Engineer: The target is a bacterial CoA-binding domain-containing protein.

Target sequence: MEQGDFENPSLSEIDAFFRGVERIAVVGLSPKAKRPSHGVARVLLSFGFEIVPVRPAVDRVLDRQAYPSLLDVPDRIDVVDVFRAAEFVPEIVDHSLAVGARGLWLQDGIVDRRSAERARDAGLFVVMDDCLARVGHRLGWGKRAD

Starting minibinder sequence: SRQARKEKRQLRKDKRELKRLERKAKRKGLAGRRKVKVYVRYLKNVFKNAKKGAIPGPEAVKTAAALLKQLRKQLQ

Structure prediction before any mutation:
Amino acid sequence: MEQGDFENPSLSEIDAFFRGVERIAVVGLSPKAKRPSHGVARVLLSFGFEIVPVRPAVDRVLDRQAYPSLLDVPDRIDVVDVFRAAEFVPEIVDHSLAVGARGLWLQDGIVDRRSAERARDAGLFVVMDDCLARVGHRLGWGKRAD
Amino acid sequence: SRQARKEKRQLRKDKRELKRLERKAKRKGLAGRRKVKVYVRYLKNVFKNAKKGAIPGPEAVKTAAALLKQLRKQLQ
Repeated sequence: MEQGDFENPSLSEIDAFFRGVERIAVVGLSPKAKRPSHGVARVLLSFGFEIVPVRPAVDRVLDRQAYPSLLDVPDRIDVVDVFRAAEFVPEIVDHSLAVGARGLWLQDGIVDRRSAERARDAGLFVVMDDCLARVGHRLGWGKRAD
Repeated sequence: SRQARKEKRQLRKDKRELKRLERKAKRKGLAGRRKVKVYVRYLKNVFKNAKKGAIPGPEAVKTAAALLKQLRKQLQ
């Protein structure tokens, strides 16, 4: 277990970084309402973020056009929020860098330390194995009027 | 290594192809089209990240090929 060197940013660092975030691509966003990715995406919308669904074989999710991959998204993406198994994370990092994303968020239970370190070394703001909706609630983002 | 040199050679070819497609887009009056600008930007990011080692060579070649294919479709 060589996990002692990768640490998530503090809550204050997350809060500061997300002040400049407008558009979040949610990779693996399910159209099924009871799935965690769907619930988190709805919460992110309530915080005032723009959401871009990324998953194959679905045209729309949450009344937004879905794209089969990050490379297909024409809009600038600030953060890539990941709901895919860890085996897919290396490619998601490659695509996140290609599209010029500034942050990468690996949701609960998604751990790929090597890929997370590579993304951070390349300059991305990286959070691993945490929930963006839960963190946002803790930080009071439900009132994005500030 | 021999494989790494092949990947660097391929990426140099891909960069030349991008420049050719940018000139073609300009000639056809398509350089300002949103999707053309997006694919050009993504390709430049791939080349930059491959050069600094942030995207591994095999993946950079694969990603550039996919983006070049899309850019060519926009210029048909």

All structures and binding outcomes here are computed predictions, not measurements.

The first mutation is Y42H. In the binder's second helix, Tyr42 rests against the target's Leu71 and Val99 and hydrogen-bonds to the backbone of its Val73. Good or bad for binding?

Analyst: Bad, the predictions say. His42 touches the target's Ala98 and Val99 but gives up Leu71 and the hydrogen bond. The smaller ring probably cannot match the reach of tyrosine and its hydroxyl. The starting design remains the reference, meaning the best design so far, on which each step builds.

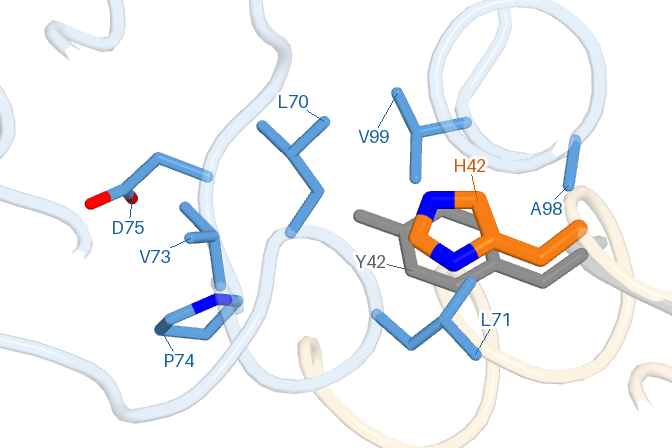
Y42H, with the old side chain gray, the new one orange, and target residues including Leu71, Val73, Ala98 and Val99 blue. Throughout, dashed lines are the polar contacts of just the one model drawn; the discussion ignores those that don't recur across predictions.

Engineer: The binder's neighbouring Arg41 sits near another positive charge, the target's Arg76. Does R41L make a better or a worse binder?

Analyst: A far worse one, as modelled. The variant cannot be placed reliably on the target. Removing a repulsion might be expected to help, so the contacts do not explain this.

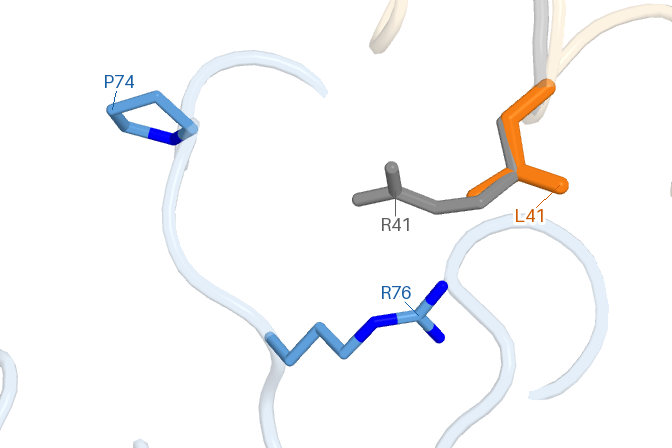
R41L laid onto the reference pose, beside target Pro74 and Arg76.

Engineer: Glu59, in the binder's third helix, lies against the target's Asp94 and near its Glu91, all three negatively charged. With E59N, is binding tightened or loosened?

Analyst: Tightened, by the look of the prediction. Asn59 still touches Asp94 and now hydrogen-bonds to it, while the binder's Tyr42 gains contact with the target's Ala98. A neutral amide likely relieves the repulsion while offering the acid a hydrogen-bond donor. E59N joins the reference.

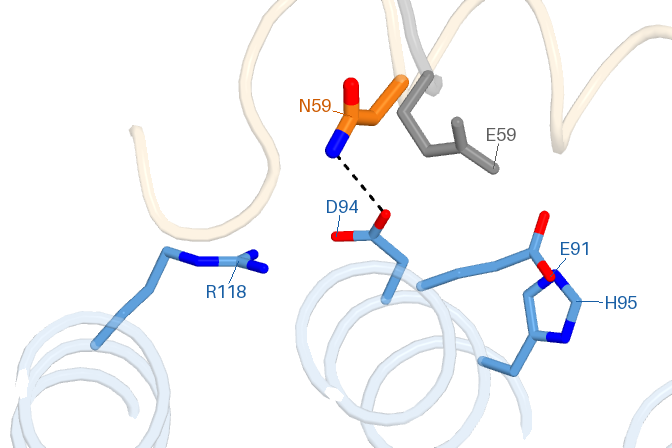
E59N with target Glu91, Asp94, His95 and Arg118.

Engineer: Arg2, in the binder's first helix, has no lasting contact with the target. How does R2K affect the favourability of binding?

Analyst: Predicted favourability drops sharply. Lys2 makes no lasting contact either, yet the binder shifts on the target. No local interaction accounts for that.

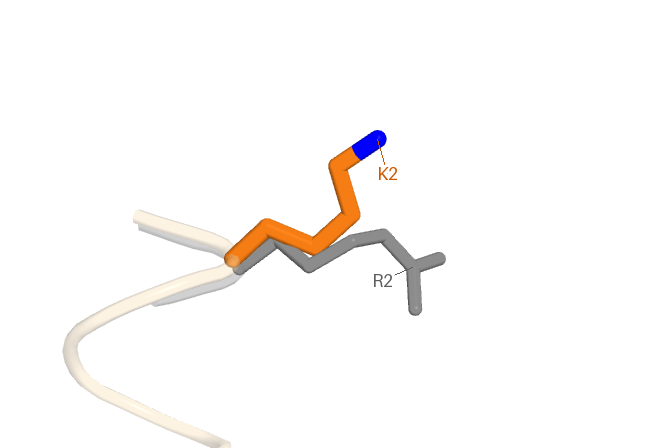
R2K with the old binder laid onto the new pose and no target residue near enough to draw.

Engineer: Lys62, in the binder's third helix, forms a salt bridge with the target's Glu91. Is K62E tolerated without loss of affinity?

Analyst: No, much of the predicted affinity is lost, and no dependable binding arrangement emerges. Reversing the charge presumably turns attraction to Glu91 into repulsion.

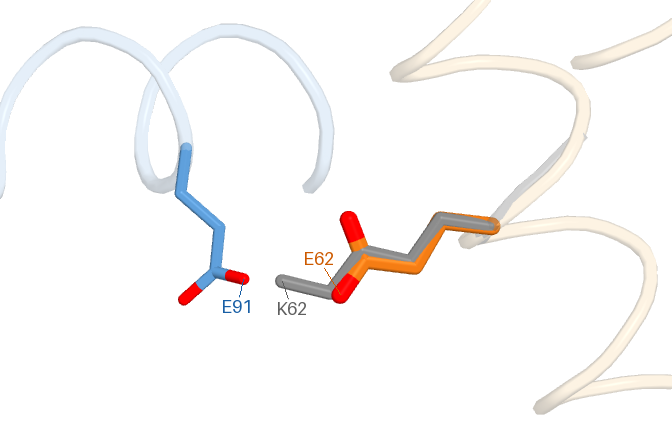
K62E laid onto the reference pose, beside target Glu91.

Engineer: Val46, in the binder's second helix, sits against the target's Ala98. Is V46Y good or bad for binding?

Analyst: Very bad, as computed, and the binder's position becomes uncertain. The target helix carrying Ala98 probably lies too close to leave room for an aromatic ring.

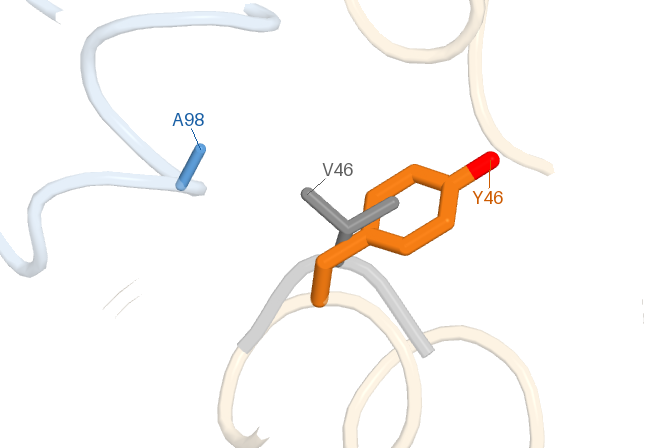
V46Y laid onto the reference pose, beside target Ala98.

Engineer: The binder's Asn59 touches and hydrogen-bonds to the target's Asp94. Would N59S give a better or a worse binder?

Analyst: Neither; predicted binding stays comparable. Ser59 keeps the hydrogen bond without the packing, and the binder's Arg41 comes near the target's Arg76. This suggests that being an uncharged donor matters more here than exact shape. The reference keeps Asn59.

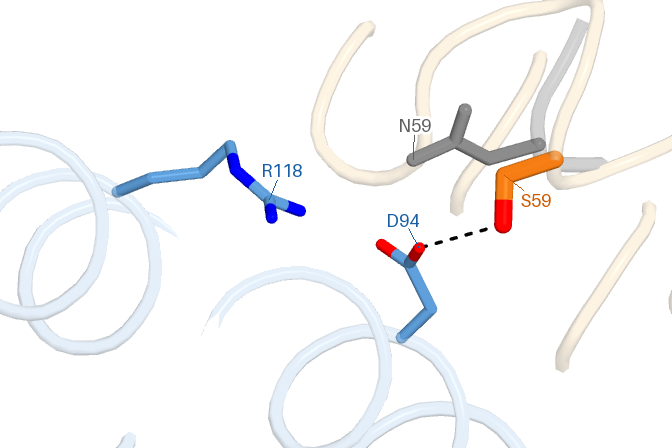
N59S with target Asp94 and Arg118.

Engineer: Asn45, in the binder's second helix, leans on the target's Ala98 and hydrogen-bonds to its backbone. Does N45H tighten or loosen binding?

Analyst: It loosens it greatly, going by the prediction. His45 only grazes the target's Leu71 and Ala98, and the hydrogen bond is gone. The ring likely cannot present a donor where the compact amide does.

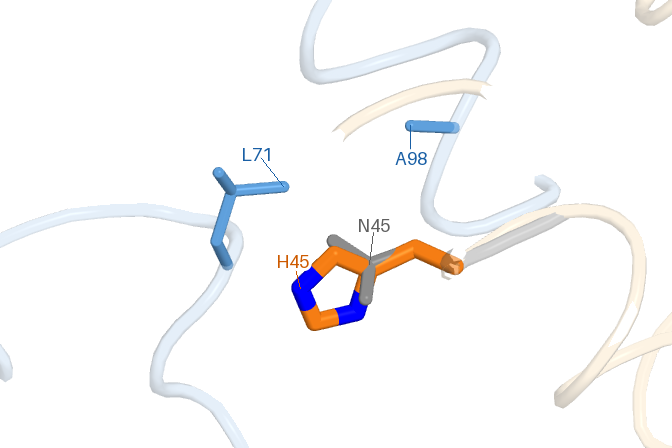
N45H with the old binder laid onto the new pose, near target Leu71 and Ala98.

Engineer: Pro56, in the loop between the binder's second and third helices, lies against the target's Arg118. What does P56Q do to the favourability of binding?

Analyst: In the prediction it goes down. Gln56 holds no consistent contact with the target. Proline may provide both a packing surface and stiffness for the loop.

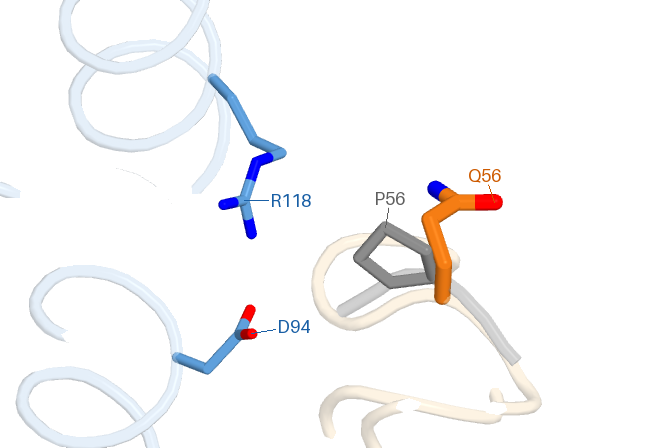
P56Q with target Asp94 and Arg118.

Engineer: Gln70, in the binder's third helix, just brushes the target's Asp72. Is Q70R tolerated without losing affinity?

Analyst: Yes, and predicted affinity even improves. Arg70 forms a salt bridge with Asp72, its length and positive charge apparently turning a marginal contact into a useful one. The reference now carries E59N and Q70R.

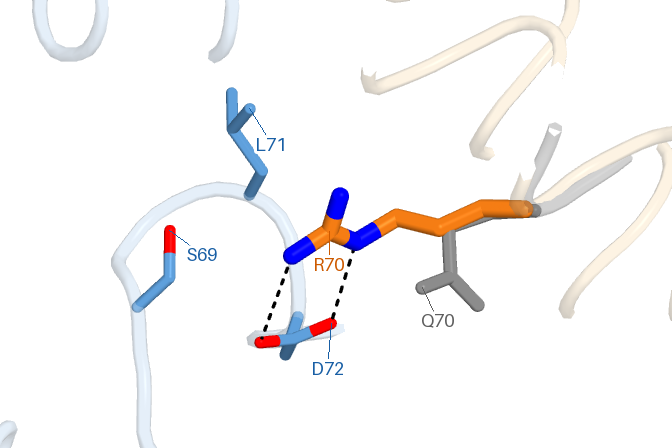
Q70R with target Ser69, Leu71 and Asp72.

Engineer: In this reference, the binder's Arg2 still has no regular partner on the target. R2K here: good or bad for binding?

Analyst: Neither, as modelled. Lys2 also lacks a partner, and Arg2 stays. The same mutation fares very differently on the previous reference, so that drop may reflect the shifted pose more than a need for arginine.

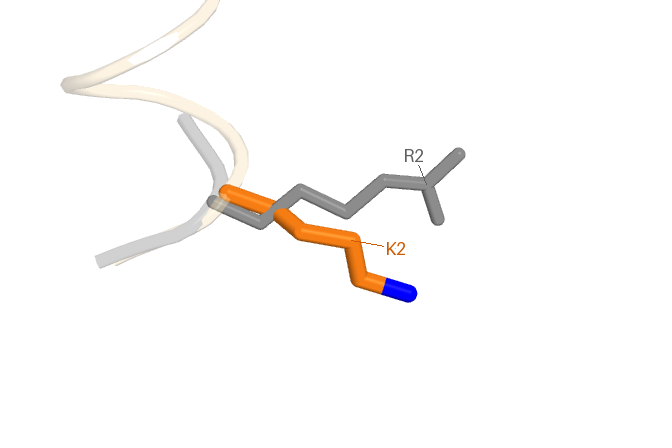
R2K, with no target residue near enough to draw.

Engineer: Thr63, in the binder's third helix, nestles against the target's Leu71. Is the binder better or worse with T63Q?

Analyst: Much worse, by prediction, with no well-defined placement on the target. A longer, flexible polar side chain may fit poorly where compact threonine sits.

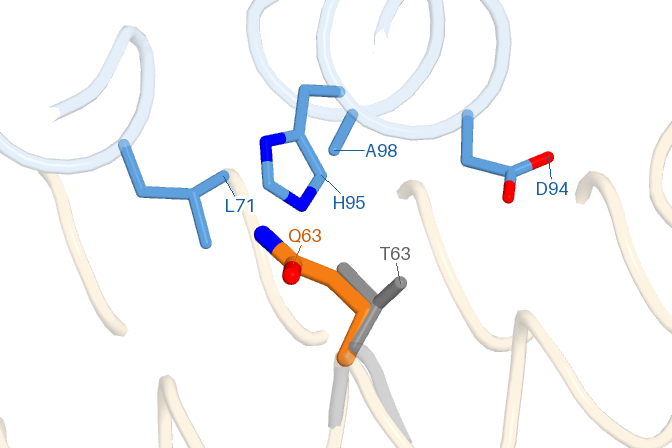
T63Q laid onto the reference pose, with target Leu71, Asp94, His95 and Ala98.

Engineer: T63Y replaces that same threonine beside the target's Leu71. Is binding tightened or loosened?

Analyst: Loosened, as computed, though less severely. Tyr63 trades Leu71 for the target's Asp94 and His95, hydrogen-bonding to Asp94. Meanwhile the binder's Tyr42, Pro56 and Asn59 lose their packing against the target's Ala98, Arg118 and Asp94, respectively. Both larger replacements seem to disturb the fit, with tyrosine's new contacts perhaps compensating in part.

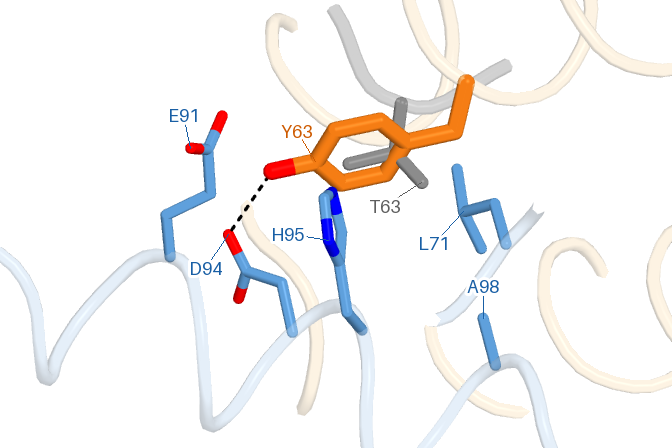
T63Y with target residues including Leu71, Asp94 and His95.

Engineer: Tyr39, in the binder's second helix, only skims the target's Leu71 and Asp72. How is the favourability of binding affected by Y39A?

Analyst: It is predicted to be about the same. Ala39 makes no persistent contact, which suggests that the ring contributes little at this edge of the interface. The reference keeps Tyr39.

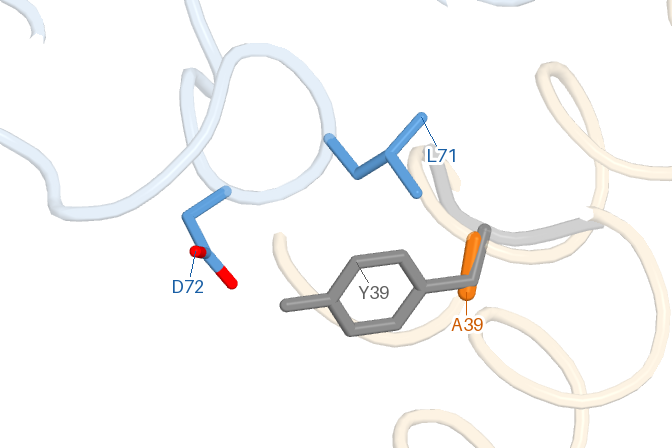
Y39A with target Leu71 and Asp72.

Engineer: Leu67, in the binder's third helix, presses against the target's Leu71. Is L67M tolerated with affinity intact?

Analyst: No, the computed loss is large. Met67 has no stable contact with the target. Methionine is also hydrophobic, so leucine's branched shape is probably what suits this spot.

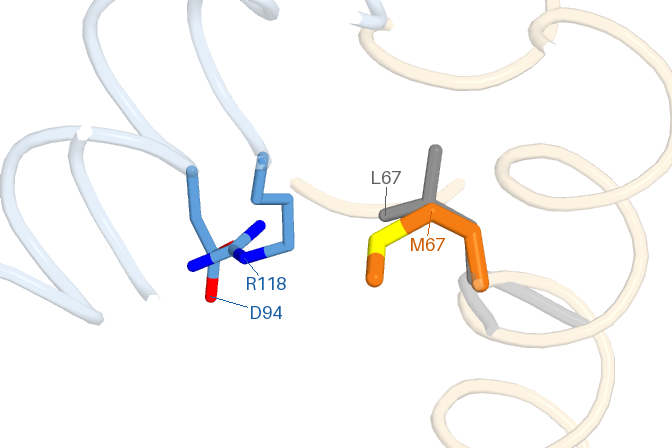
L67M with the old binder laid onto the new pose, near target Asp94 and Arg118.

Engineer: Asn49, in the binder's second helix, makes only glancing contact with the target's Leu97. Good or bad for binding: N49F?

Analyst: Neither good nor bad in the prediction. Phe49 settles against Leu97, but the binder's Thr63 loses contact with the target's Leu71. The gain and loss may cancel, and Asn49 stays.

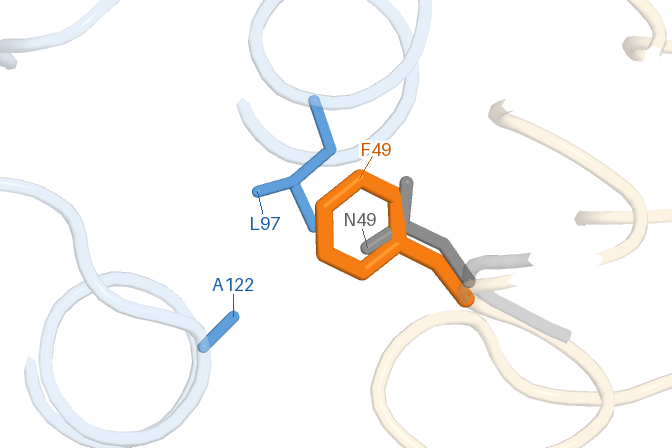
N49F with target Leu97 and Ala122.

Engineer: Back at the binder's Leu67, against the target's Leu71, does L67K make a better or a worse binder?

Analyst: A far worse binder is predicted, with no trustworthy bound arrangement. Like methionine, lysine lacks leucine's branching, and its charge is probably unwelcome against a hydrophobic partner.

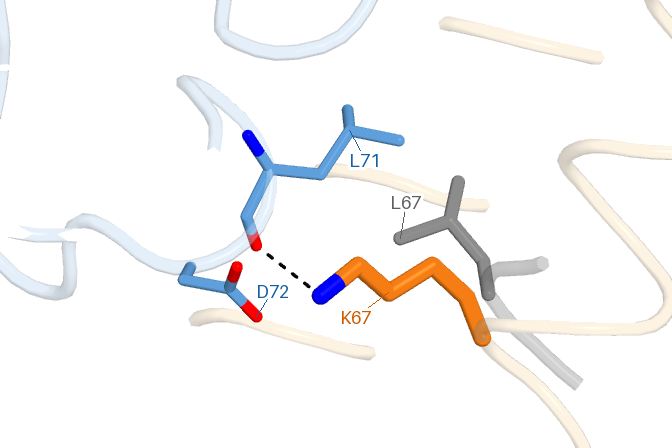
L67K with target Leu71 and Asp72.

Engineer: Which design is best overall?

Analyst: The reference carrying E59N and Q70R. Its predicted binding is far better than the starting design's, and its interface is modelled with confidence.

Final sequence: SRQARKEKRQLRKDKRELKRLERKAKRKGLAGRRKVKVYVRYLKNVFKNAKKGAIPGPNAVKTAAALLKRLRKQLQ

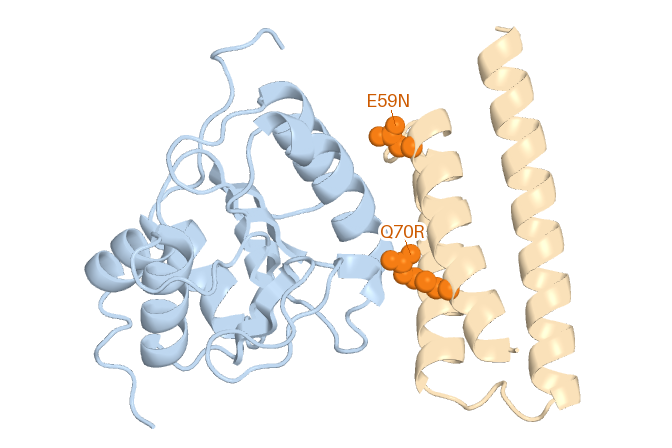
The whole final complex, with the target pale blue, the binder pale orange, and the side chains from E59N and Q70R as orange spheres.

Engineer: What does this target want from a binder?

Analyst: The predictions favour a closely fitted centre over the target's Leu71, Ala98 and Val99. On the binder, that means Tyr42 and Asn45 for packing and hydrogen bonds to the target's backbone, compact side chains at 46 and 63, and leucine at 67. In the binder's loop, they favour Pro56 against the target's Arg118. The binder's Arg34, Val38, Ala54 and Ile55 also make contacts, though no step tests them.

Around that centre, they favour complementing the target's acids: Lys62 facing its Glu91, Arg70 facing its Asp72, and a neutral donor such as asparagine or serine at 59 facing its Asp94. Binder positions 39 and 49 appear more forgiving.

They disfavour negative charge at binder positions 59 and 62, extra bulk at 46 and 63, histidine at 42 or 45, unbranched replacements for Leu67 and, for unclear reasons, leucine in place of Arg41.